Mutating a minibinder against an exosome protein

The target is an exosome protein from the TACK group, or possibly one domain of it.

Target sequence: MQKSTENSKPIGYIDIRVFSHATENQTKVETATKNLFPAELTEELVFQKNALSGHHSNPIIMLTAQLKERKLLPSALQKLGANLSTLDKEQLNEEIKLHLEKGNLYLRFDKQAAFMGQPKLAQNDPIHVKVHFKDKTNDEVAELAKQYGLLP

Starting binder sequence: GKPMTQEAREELIFVMYLLNNKVPKDSEEGKGLIKLLEAVENNPEMTIKDFLELAKKELTPEEYKKFKEEMKEEAMEYMSPEAVAYFKQ

Predicted structure:
């Protein structure tokens, strides 16, 4: 029987960051992002939009949001772990040191796959998902990621 | 290496704006960071290796060490694992 004094809310928040390029539909990018998470967490989610103009005159929009309902945050990771492919979990495990920093887990998902409802790891132009764990080392975060099903 | 994709360049430009906002623009470090940003904006053929070599030339060794640590942290948030690998080394 596990003791009730163990940290019951190890996830502090989830930060979401995604670029929306001039050729993209922002609503579709928001939908793709919301599809990664349980509907309960995204039902009232509002994206902040920050425009960045370079000297090339084409605006780049940074969409940001934060998931803060601590009771529901484990369900976000459990959903991702349940739906990631075995190949993606193996790849994440091989590269895990590139995804951990100061107790944060950094995940990157393909926009088009997410729009279709499937989490798929990506390198180019991804949806950035930062999971902040409270008072955890990188090794502890990697162990928690395994427990949530994100690693083999 | 290979030139960055247009998306990767846009991510790097965004991160460079973030870093430039943390440093007074009229400082020597700020002038160096502005040159780096301009180089990325004006050179679509630039690789991350080219970018880091320019940073070594424009920044003191102490500034470069600080710069790489800050770039690593921002690359975690805004860029690919491949970019993170360049900044972690």
């Amino acid at each position: 029987m596990q003791k009730s004094t163990e940290n019951s809310k190890p996830i502090g928040y989830i930060d979401i960051r995604v670029f929306s390029h001039a050729t993209e539909n922002q609503t579709k990018v928001e939908t793709a992002t919301k599809n990664l998470f349980p509907a309960e967490l995204t039902e009232e989610l509002v994206f902040q939009k920050n425009a960045l103009s370079g000297h090339h005159s084409n605006p780049i929009i940074m969409l940001t949001a934060q998931l803060k309902e601590r009771k529901l945050l484990p369900s976000a990771l459990q959903k991702l772990g349940a739906n990631l492919s075995t190949l993606d979990k193996e790849q994440l495990n091989e590269e895990i040191k590139l995804h951990l920093e100061k107790g944060n887990l950094y995940l990157r998902f393909d926009k088009q796959a997410a729009f279709m409802g499937q989490p798929k790891l990506a390198q180019n132009d991804p949806i950035h998902v930062k999971v902040h764990f409270k008072d955890k080392t990188n090794d502890e975060v990697a162990e928690l990621a395994k427990q949530y099903g994100l690693l083999p | 290496g290979k030139p960055m994709t247009q998306e990767a360049r846009e991510e790097l430009i965004f991160v460079m704006y973030l870093l430039n906002n943390k440093v007074p623009k009229d400082s020597e470090e700020g002038k160096g960071l502005i040159k780096l940003l301009e180089a990325v904006e004006n050179n679509p053929e630039m690789t991350i290796k080219d970018f880091l070599e320019l940073a070594k030339k424009e920044l003191t060794p102490e500034e470069y060490k600080k710069f790489k640590e800050e770039m690593k942290e921002e690359a975690m948030e805004y860029m690919s694992p491949e970019a993170v690998a360049y900044f972690k080394q």

All structures and binding effects here are computed predictions, not laboratory measurements.

What do the binder mutations Glu74→Phe and Pro81→Leu do to the starting design? Glu74, in helix 4, has no steady target contact, while Pro81, in helix 5, rests against target Leu98, Arg108 and Gln123.

Result: The mutant ranks far better and becomes the reference, the design on which new mutants are built and judged. Leu81 keeps target Leu98 and trades its other partners for Glu95 and His99, suggesting a better fit along this target helix. Phe74 finds no steady partner, but the credit cannot be divided between the mutations.

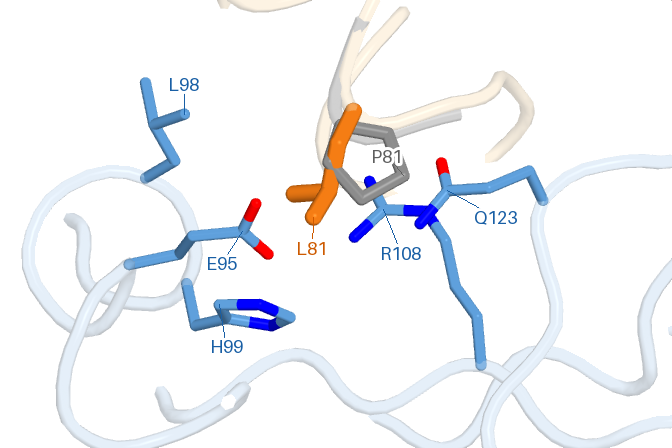
Pro81→Leu, with the old side chain in gray, the new one in orange and target Glu95, Leu98, His99, Arg108 and Gln123 in blue. These views use one predicted model apiece and draw its polar contacts as dashes; the text follows the consensus of the predictions, so the two can differ.

How does the binder fare with Glu11→Asn and Tyr78→Phe? Glu11, in helix 1, touches target Phe19 near the like charge of Asp125. Tyr78, in helix 4, hydrogen-bonds to target Arg17 and lies against Arg17 and Met62.

Result: It ranks far worse. Phe78 contacts target Arg17, Phe19 and Met62 but has no hydroxyl for the hydrogen bond, and Asn11 only grazes target Phe19. Binder Thr5 and Glu10 also lose their hydrogen bonds to the target, so the cost may be spread over several polar contacts.

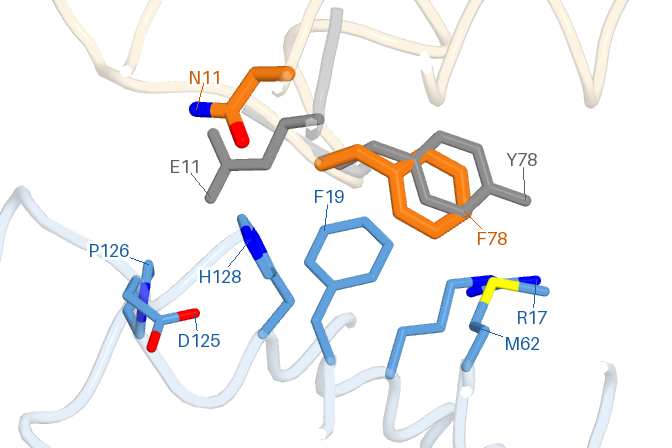
Tyr78→Phe and Glu11→Asn, with target Arg17, Phe19, Met62 and Asp125.

What follows from Met76→Pro with Tyr78→Asn? In helix 4, Met76 lies across target His99, Leu100, Glu101 and Tyr106, with its backbone bonded to Arg108, while Tyr78 engages target Arg17 and Met62.

Result: The predicted effect is strongly negative. Pro76 retains only target Tyr106 and the Arg108 bond. Asn78 still hydrogen-bonds to target Arg17 but loses the ring's packing. Reduced packing is a likely cause, and proline, which lacks a backbone amide hydrogen, may also strain the helix.

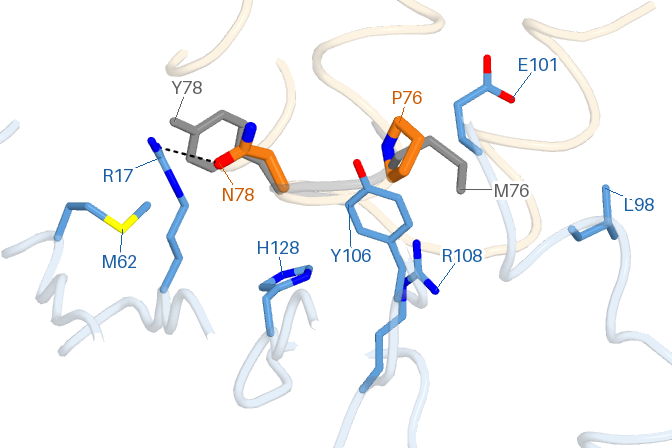
Met76→Pro and Tyr78→Asn, with target Arg17, Met62, Glu101, Tyr106 and Arg108.

Where do Phe14→Asn and Glu73→Arg leave the design? Phe14, in helix 1, sits on the hydrophobic patch of target Phe19, Leu52 and Met62. Glu73, in helix 4, forms a salt bridge with target Lys102, close to the like charge of Glu101.

Result: This mutant ranks far worse than the reference. Asn14 touches target Phe19 and Ile60, and Arg73 has no lasting partner. Placing a small amide on a greasy surface and breaking a salt bridge could both contribute.

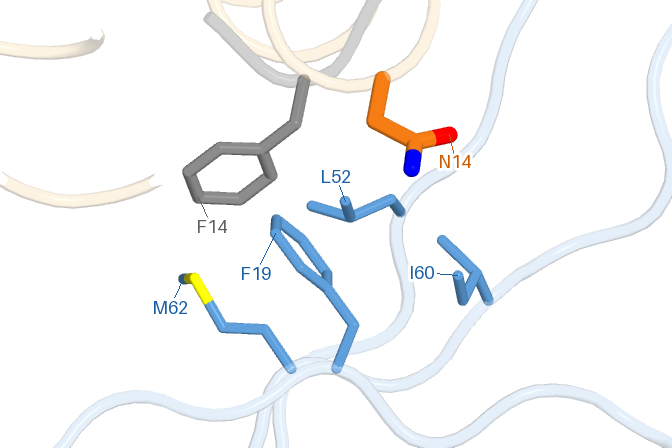
Phe14→Asn, with target Phe19, Leu52, Ile60 and Met62.

What is the effect of Glu41→Gly and Glu82→Pro? Glu41, in helix 2, just brushes target Gly54, and Glu82, in helix 5, has similarly faint contact with target Gln123.

Result: The predicted effect is large and negative, and the binder can no longer be placed reliably on the target. The old contacts seem too slight to explain this. Glycine and proline both tend to destabilize helices, so the binder's own fold may suffer.

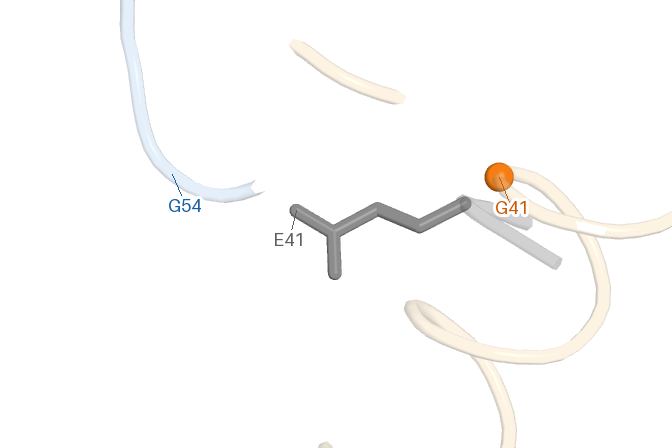
Glu41→Gly, with target Gly54.

What happens when Glu7→Ile accompanies Tyr78→Phe? Glu7, in helix 1, lies against target His21 and the similarly charged Asp125. Tyr78 offers its ring to target Arg17 and Met62 and a hydrogen bond to Arg17.

Result: The pair ranks worse. Ile7 keeps the same neighbours without the charge repulsion, and Phe78 still packs, but its hydrogen bond to target Arg17 is gone, as is that from binder Thr5 to target Asn124. The missing hydroxyl is a plausible cause, though it is not tested alone.

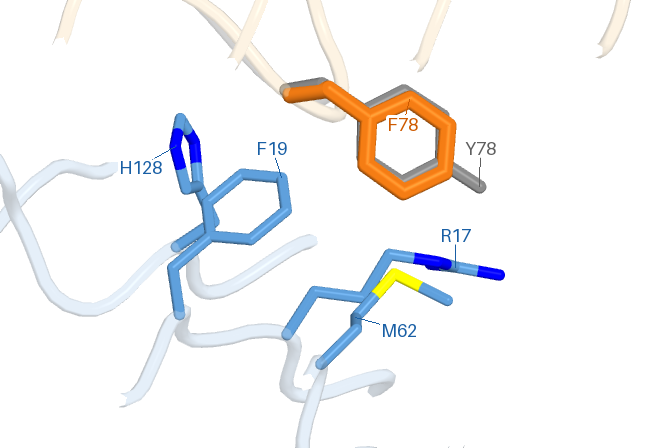
Tyr78→Phe, with target Arg17, Phe19, Met62 and His128.

How do Thr5→Phe and Tyr17→Phe compare with the reference? Thr5, in the opening loop, touches and hydrogen-bonds to target Asn124. Tyr17, in helix 1, leans on target Leu52.

Result: Their predicted effect is negative. Phe5 stays against target Asn124 without the hydrogen bond, and Phe17 has no regular contact with the target. Each mutation removes a hydroxyl and an interaction, and either loss could matter.

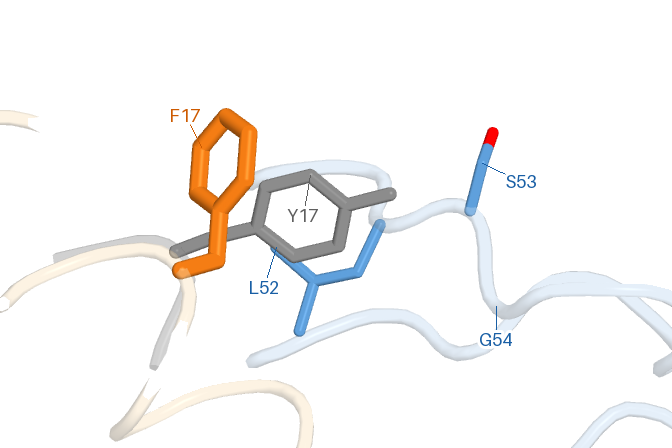
Tyr17→Phe, with target Leu52, Ser53 and Gly54.

What comes of Glu69→Ile and Glu77→Asp, both in helix 4? Glu69 sits near the negative charge of target Glu101. Glu77 forms salt bridges with target Arg17 and Lys130, touches Arg17 and Tyr106, and bonds through its backbone to His128.

Result: The mutant ranks better and is the new reference. The shorter Asp77 gives up target Tyr106 but preserves the salt bridges and backbone bond, while Ile69 makes no steady contact. The gain may reflect less repulsion from target Glu101, a neater fit of the carboxylate at position 77, or both.

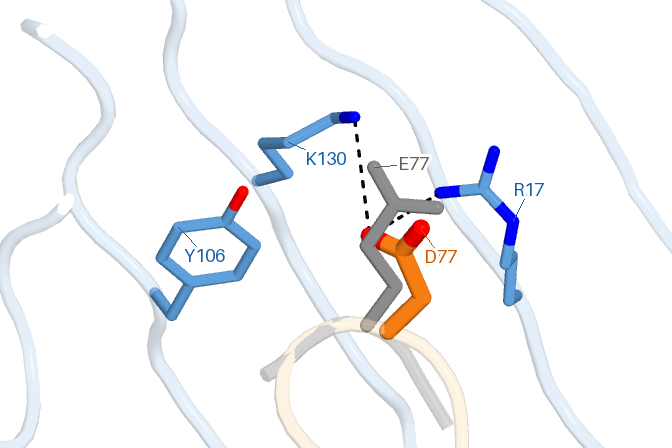
Glu77→Asp, with target Arg17, Tyr106 and Lys130.

How does the design respond to Glu10→Met and Ala85→Ile? Glu10, in helix 1, hydrogen-bonds to target His21 and touches Ile60. Ala85, in helix 5, scarcely reaches target Leu98.

Result: The ranking is essentially unchanged, and neither mutation is kept. Met10 holds on to target Ile60 but loses the His21 bond, while Ile85 settles against target Leu98. Added packing may offset the lost bond, or both may matter little.

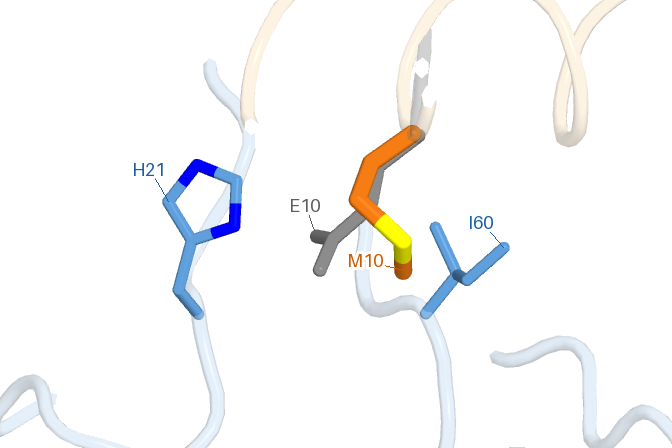
Glu10→Met, with target His21 and Ile60.

What about Ile48→Ala with Tyr78→Ile? Ile48, in helix 3, has no consistent target contact. In this reference, Tyr78 packs against target Arg17, Phe19 and Met62, with a backbone bond to His128.

Result: The combination ranks worse. Ile78 keeps target Phe19 and the backbone bond but loses Arg17 and Met62, probably because a short branched chain cannot cover the same surface as the ring. Ala48 might also weaken packing within the binder.

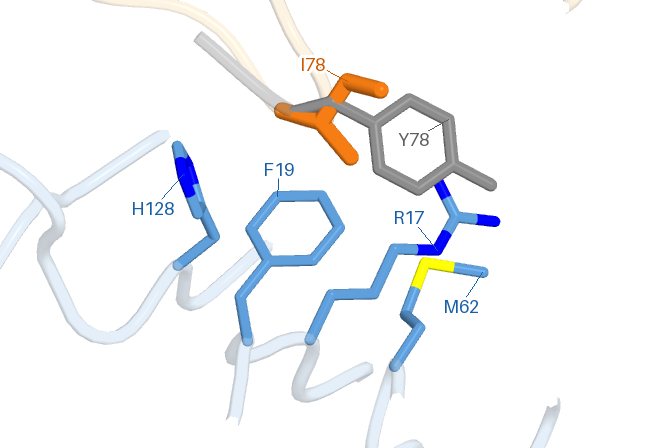
Tyr78→Ile, with target Arg17, Phe19, Met62 and His128.

What do Ala8→Leu and Lys72→Tyr bring? Ala8, in helix 1, lightly touches target Asn124, and Lys72, in helix 4, makes a salt bridge with target Glu101.

Result: They have a strongly negative predicted effect. Tyr72 touches and hydrogen-bonds to target Glu101, but a neutral side chain may be a poor substitute for the charge pair. Leu8 finds no steady partner and binder Thr5 loses target Asn124, so the other mutation may share the blame.

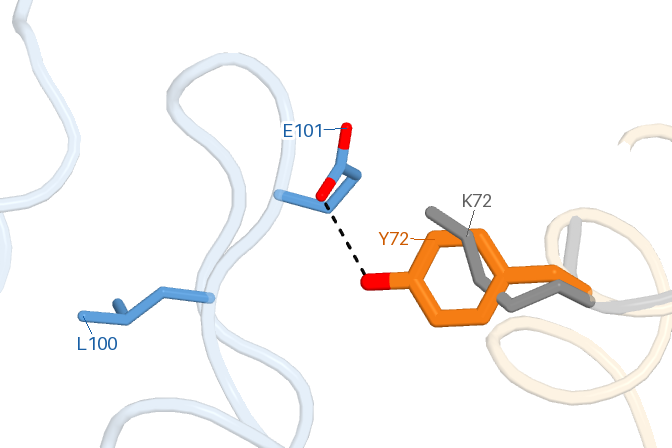
Lys72→Tyr, with target Leu100 and Glu101.

How does a mutant with Glu11→Met and Leu81→Glu rank? Glu11 contacts target Phe19 near acidic Asp125, and Leu81 lies along target Glu95, Leu98 and His99.

Result: It ranks about level with the reference, which stays. The binder shifts, and Met11 has no lasting contact. Glu81 packs against target Glu95, Leu98 and Gln123, hydrogen-bonds to His99 and adds a backbone bond to Gln123. These bonds may compensate for placing a negative charge beside target Glu95.

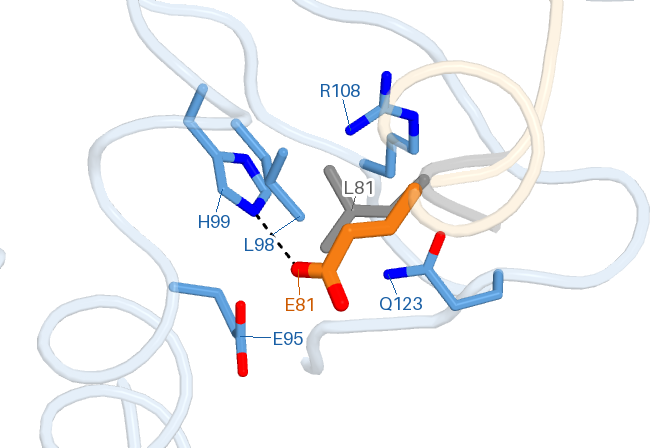
Leu81→Glu, with target Glu95, Leu98, His99 and Gln123.

What happens with Glu73→Gln and Met76→Lys? Glu73 pairs with the positive charge of target Lys102. Met76 here touches target His99 and Tyr106, and its backbone bonds to Arg108.

Result: The design ranks far worse. Gln73 loses the salt bridge and only skims target Tyr106. Lys76 keeps target Tyr106 and the backbone bond and exchanges His99 for Glu101, without forming a salt bridge. The lost charge pair and the cost of putting a charge in methionine's place are both plausible reasons.

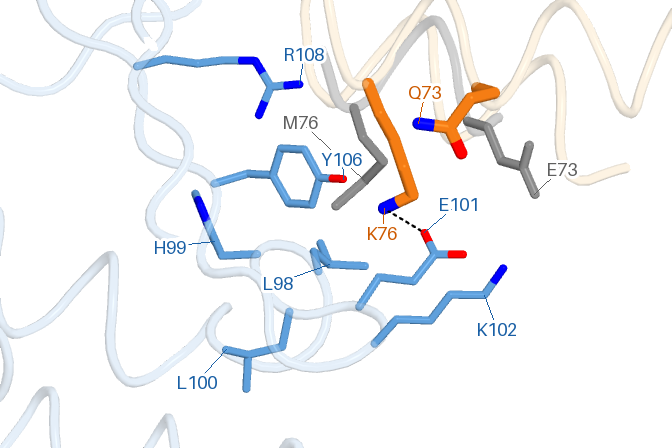
Met76→Lys and Glu73→Gln, with target His99, Glu101, Lys102, Tyr106 and Arg108.

Where do Leu12→Lys and Met16→Leu take the design? Both positions lie in helix 1, and neither old residue has a steady contact with the target.

Result: The predicted effect is positive, and both mutations enter the reference. Lys12 only grazes target Ser57, and Leu16 brushes target Leu52, Ser53, Gly54 and Ile60, which hardly explains the gain. The binder shifts, however: its Gln6 and Arg9 reach target Asn124 and its Ile13 meets target Phe19, while its Thr5 and Glu7 leave target Asn124 and His21, respectively. The benefit may come from this reseating.

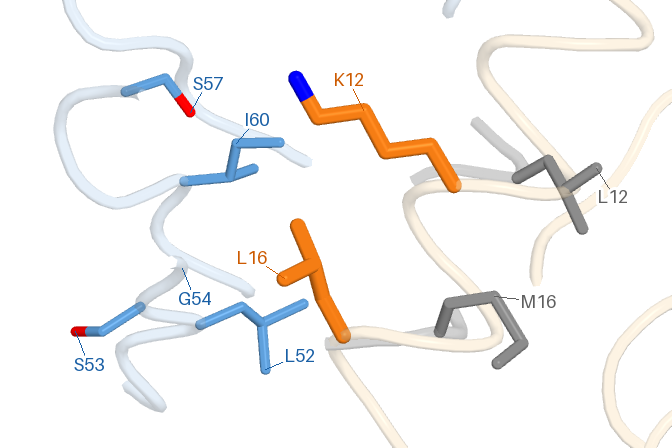
Met16→Leu and Leu12→Lys, with the old binder laid onto the new pose beside target Leu52, Ser53, Gly54, Ser57 and Ile60.

What is the outcome of Ser80→Arg and Leu81→Phe? Ser80, in the loop before helix 5, lightly contacts target Arg108 and Gln123. Leu81 rests on target Glu95, Leu98 and His99, now with a backbone bond to Gln123.

Result: This mutant ranks worse. Arg80 lies against target Gln123, and Phe81 leaves target Glu95 while adding Tyr106 and Arg108. Binder Arg9 loses its bond to target Asn124, and binder Ala85 comes off target Leu98. The bulkier side chains may gain local contacts at the expense of the wider fit.

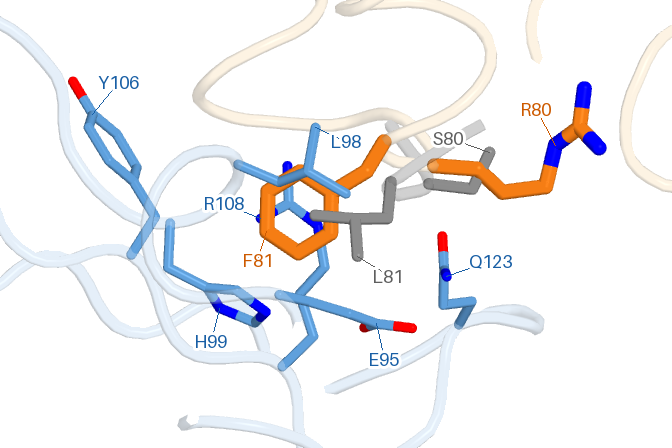
Leu81→Phe and Ser80→Arg, with target Glu95, Leu98, His99, Tyr106, Arg108 and Gln123.

How do Ile13→Met and Asp77→Gln fare? Ile13, in helix 1, sits on target Phe19 and Ile60. Asp77 lies against target Arg17 and forms a salt bridge with it.

Result: A large negative effect is predicted. Met13 keeps the same partners, while Gln77 still meets target Arg17 but with a neutral hydrogen bond. Since glutamate and aspartate both make the salt bridge, the missing charge is the likelier cause, although Met13 cannot be excluded.

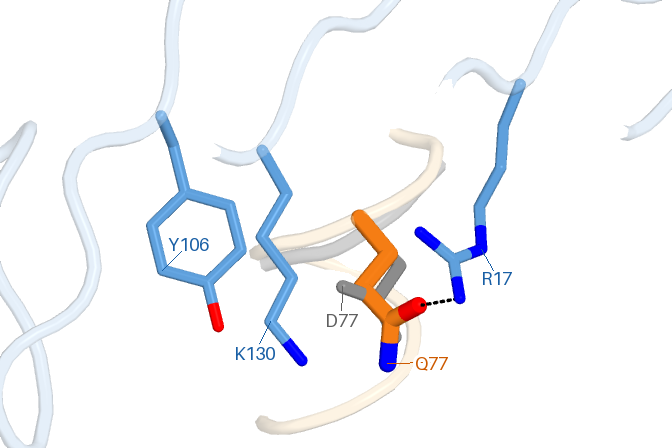
Asp77→Gln, with target Arg17, Tyr106 and Lys130.

What does Ala75→Phe do together with Tyr78→Ile? Ala75, in helix 4, makes only glancing contact with target Arg108. Tyr78 hydrogen-bonds to target Arg17 and covers Arg17, Phe19 and Met62.

Result: The mutant ranks far worse. Ile78 touches target Arg17, Phe19 and His128 but loses Met62 and the Arg17 hydrogen bond. Phe75 gains no steady partner, and binder Met76 loses its backbone bond to target Arg108. The end of helix 4 probably fits less well as a whole.

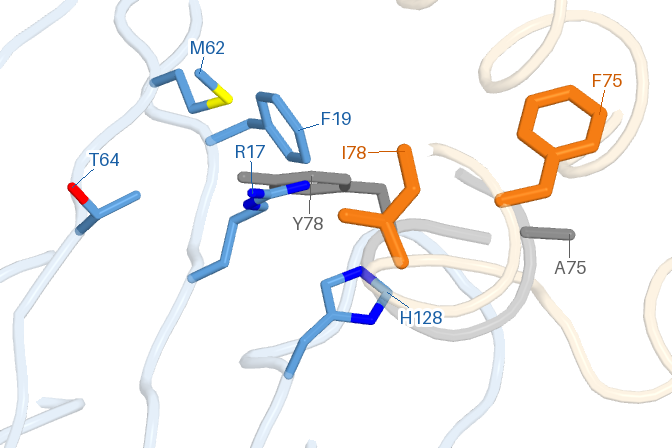
Tyr78→Ile and Ala75→Phe, with target Arg17, Phe19, Met62, Thr64 and His128.

The best design overall carries Leu12→Lys, Met16→Leu, Glu69→Ile, Glu74→Phe, Glu77→Asp and Pro81→Leu. It ranks far better than the start, and its interface is predicted with confidence.

Final binder sequence: GKPMTQEAREEKIFVLYLLNNKVPKDSEEGKGLIKLLEAVENNPEMTIKDFLELAKKELTPEEYKKFKIEMKEFAMDYMSLEAVAYFKQ

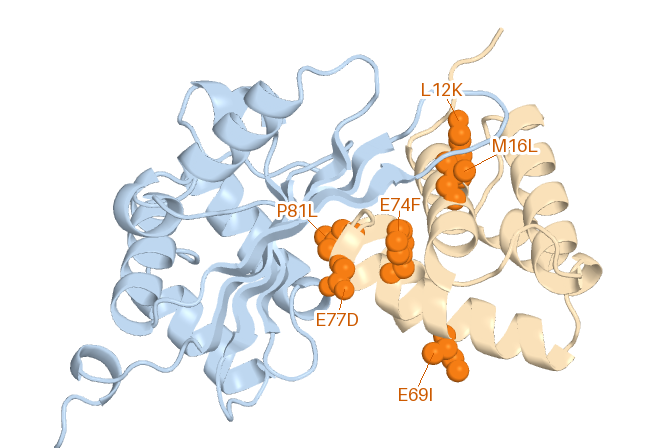
The whole final complex, with the target in pale blue, the binder in pale orange and side chains that differ from the start as orange spheres.

Because the mutations come in pairs, lessons about single positions are inferences. The predictions favor an interface centred on the end of binder helix 4: methionine at 76 against target Tyr106, an acid at 77 for target Arg17, and tyrosine at 78, whose ring covers target Phe19 and Met62 while its hydroxyl can bond to Arg17. Backbone hydrogen bonds tie this stretch to target Arg108 and His128. Nearby, they favor binder Lys72 and Glu73 opposite target Glu101 and Lys102, and possibly an uncharged residue at 69.

On the flanks, the predictions favor a side chain at 81 that spans target Glu95, Leu98 and His99, as leucine does, though glutamate appears tolerated. The target's Phe19, Ile60 and Met62 suit hydrophobic or aromatic partners, supplied in the best design by binder Ile13, Tyr17 and Phe74. The predictions argue against neutralizing the salt bridges, replacing binder Tyr78 or Met76, putting a small polar residue at 14, crowding positions 80 and 81, and introducing glycine or proline into the helices.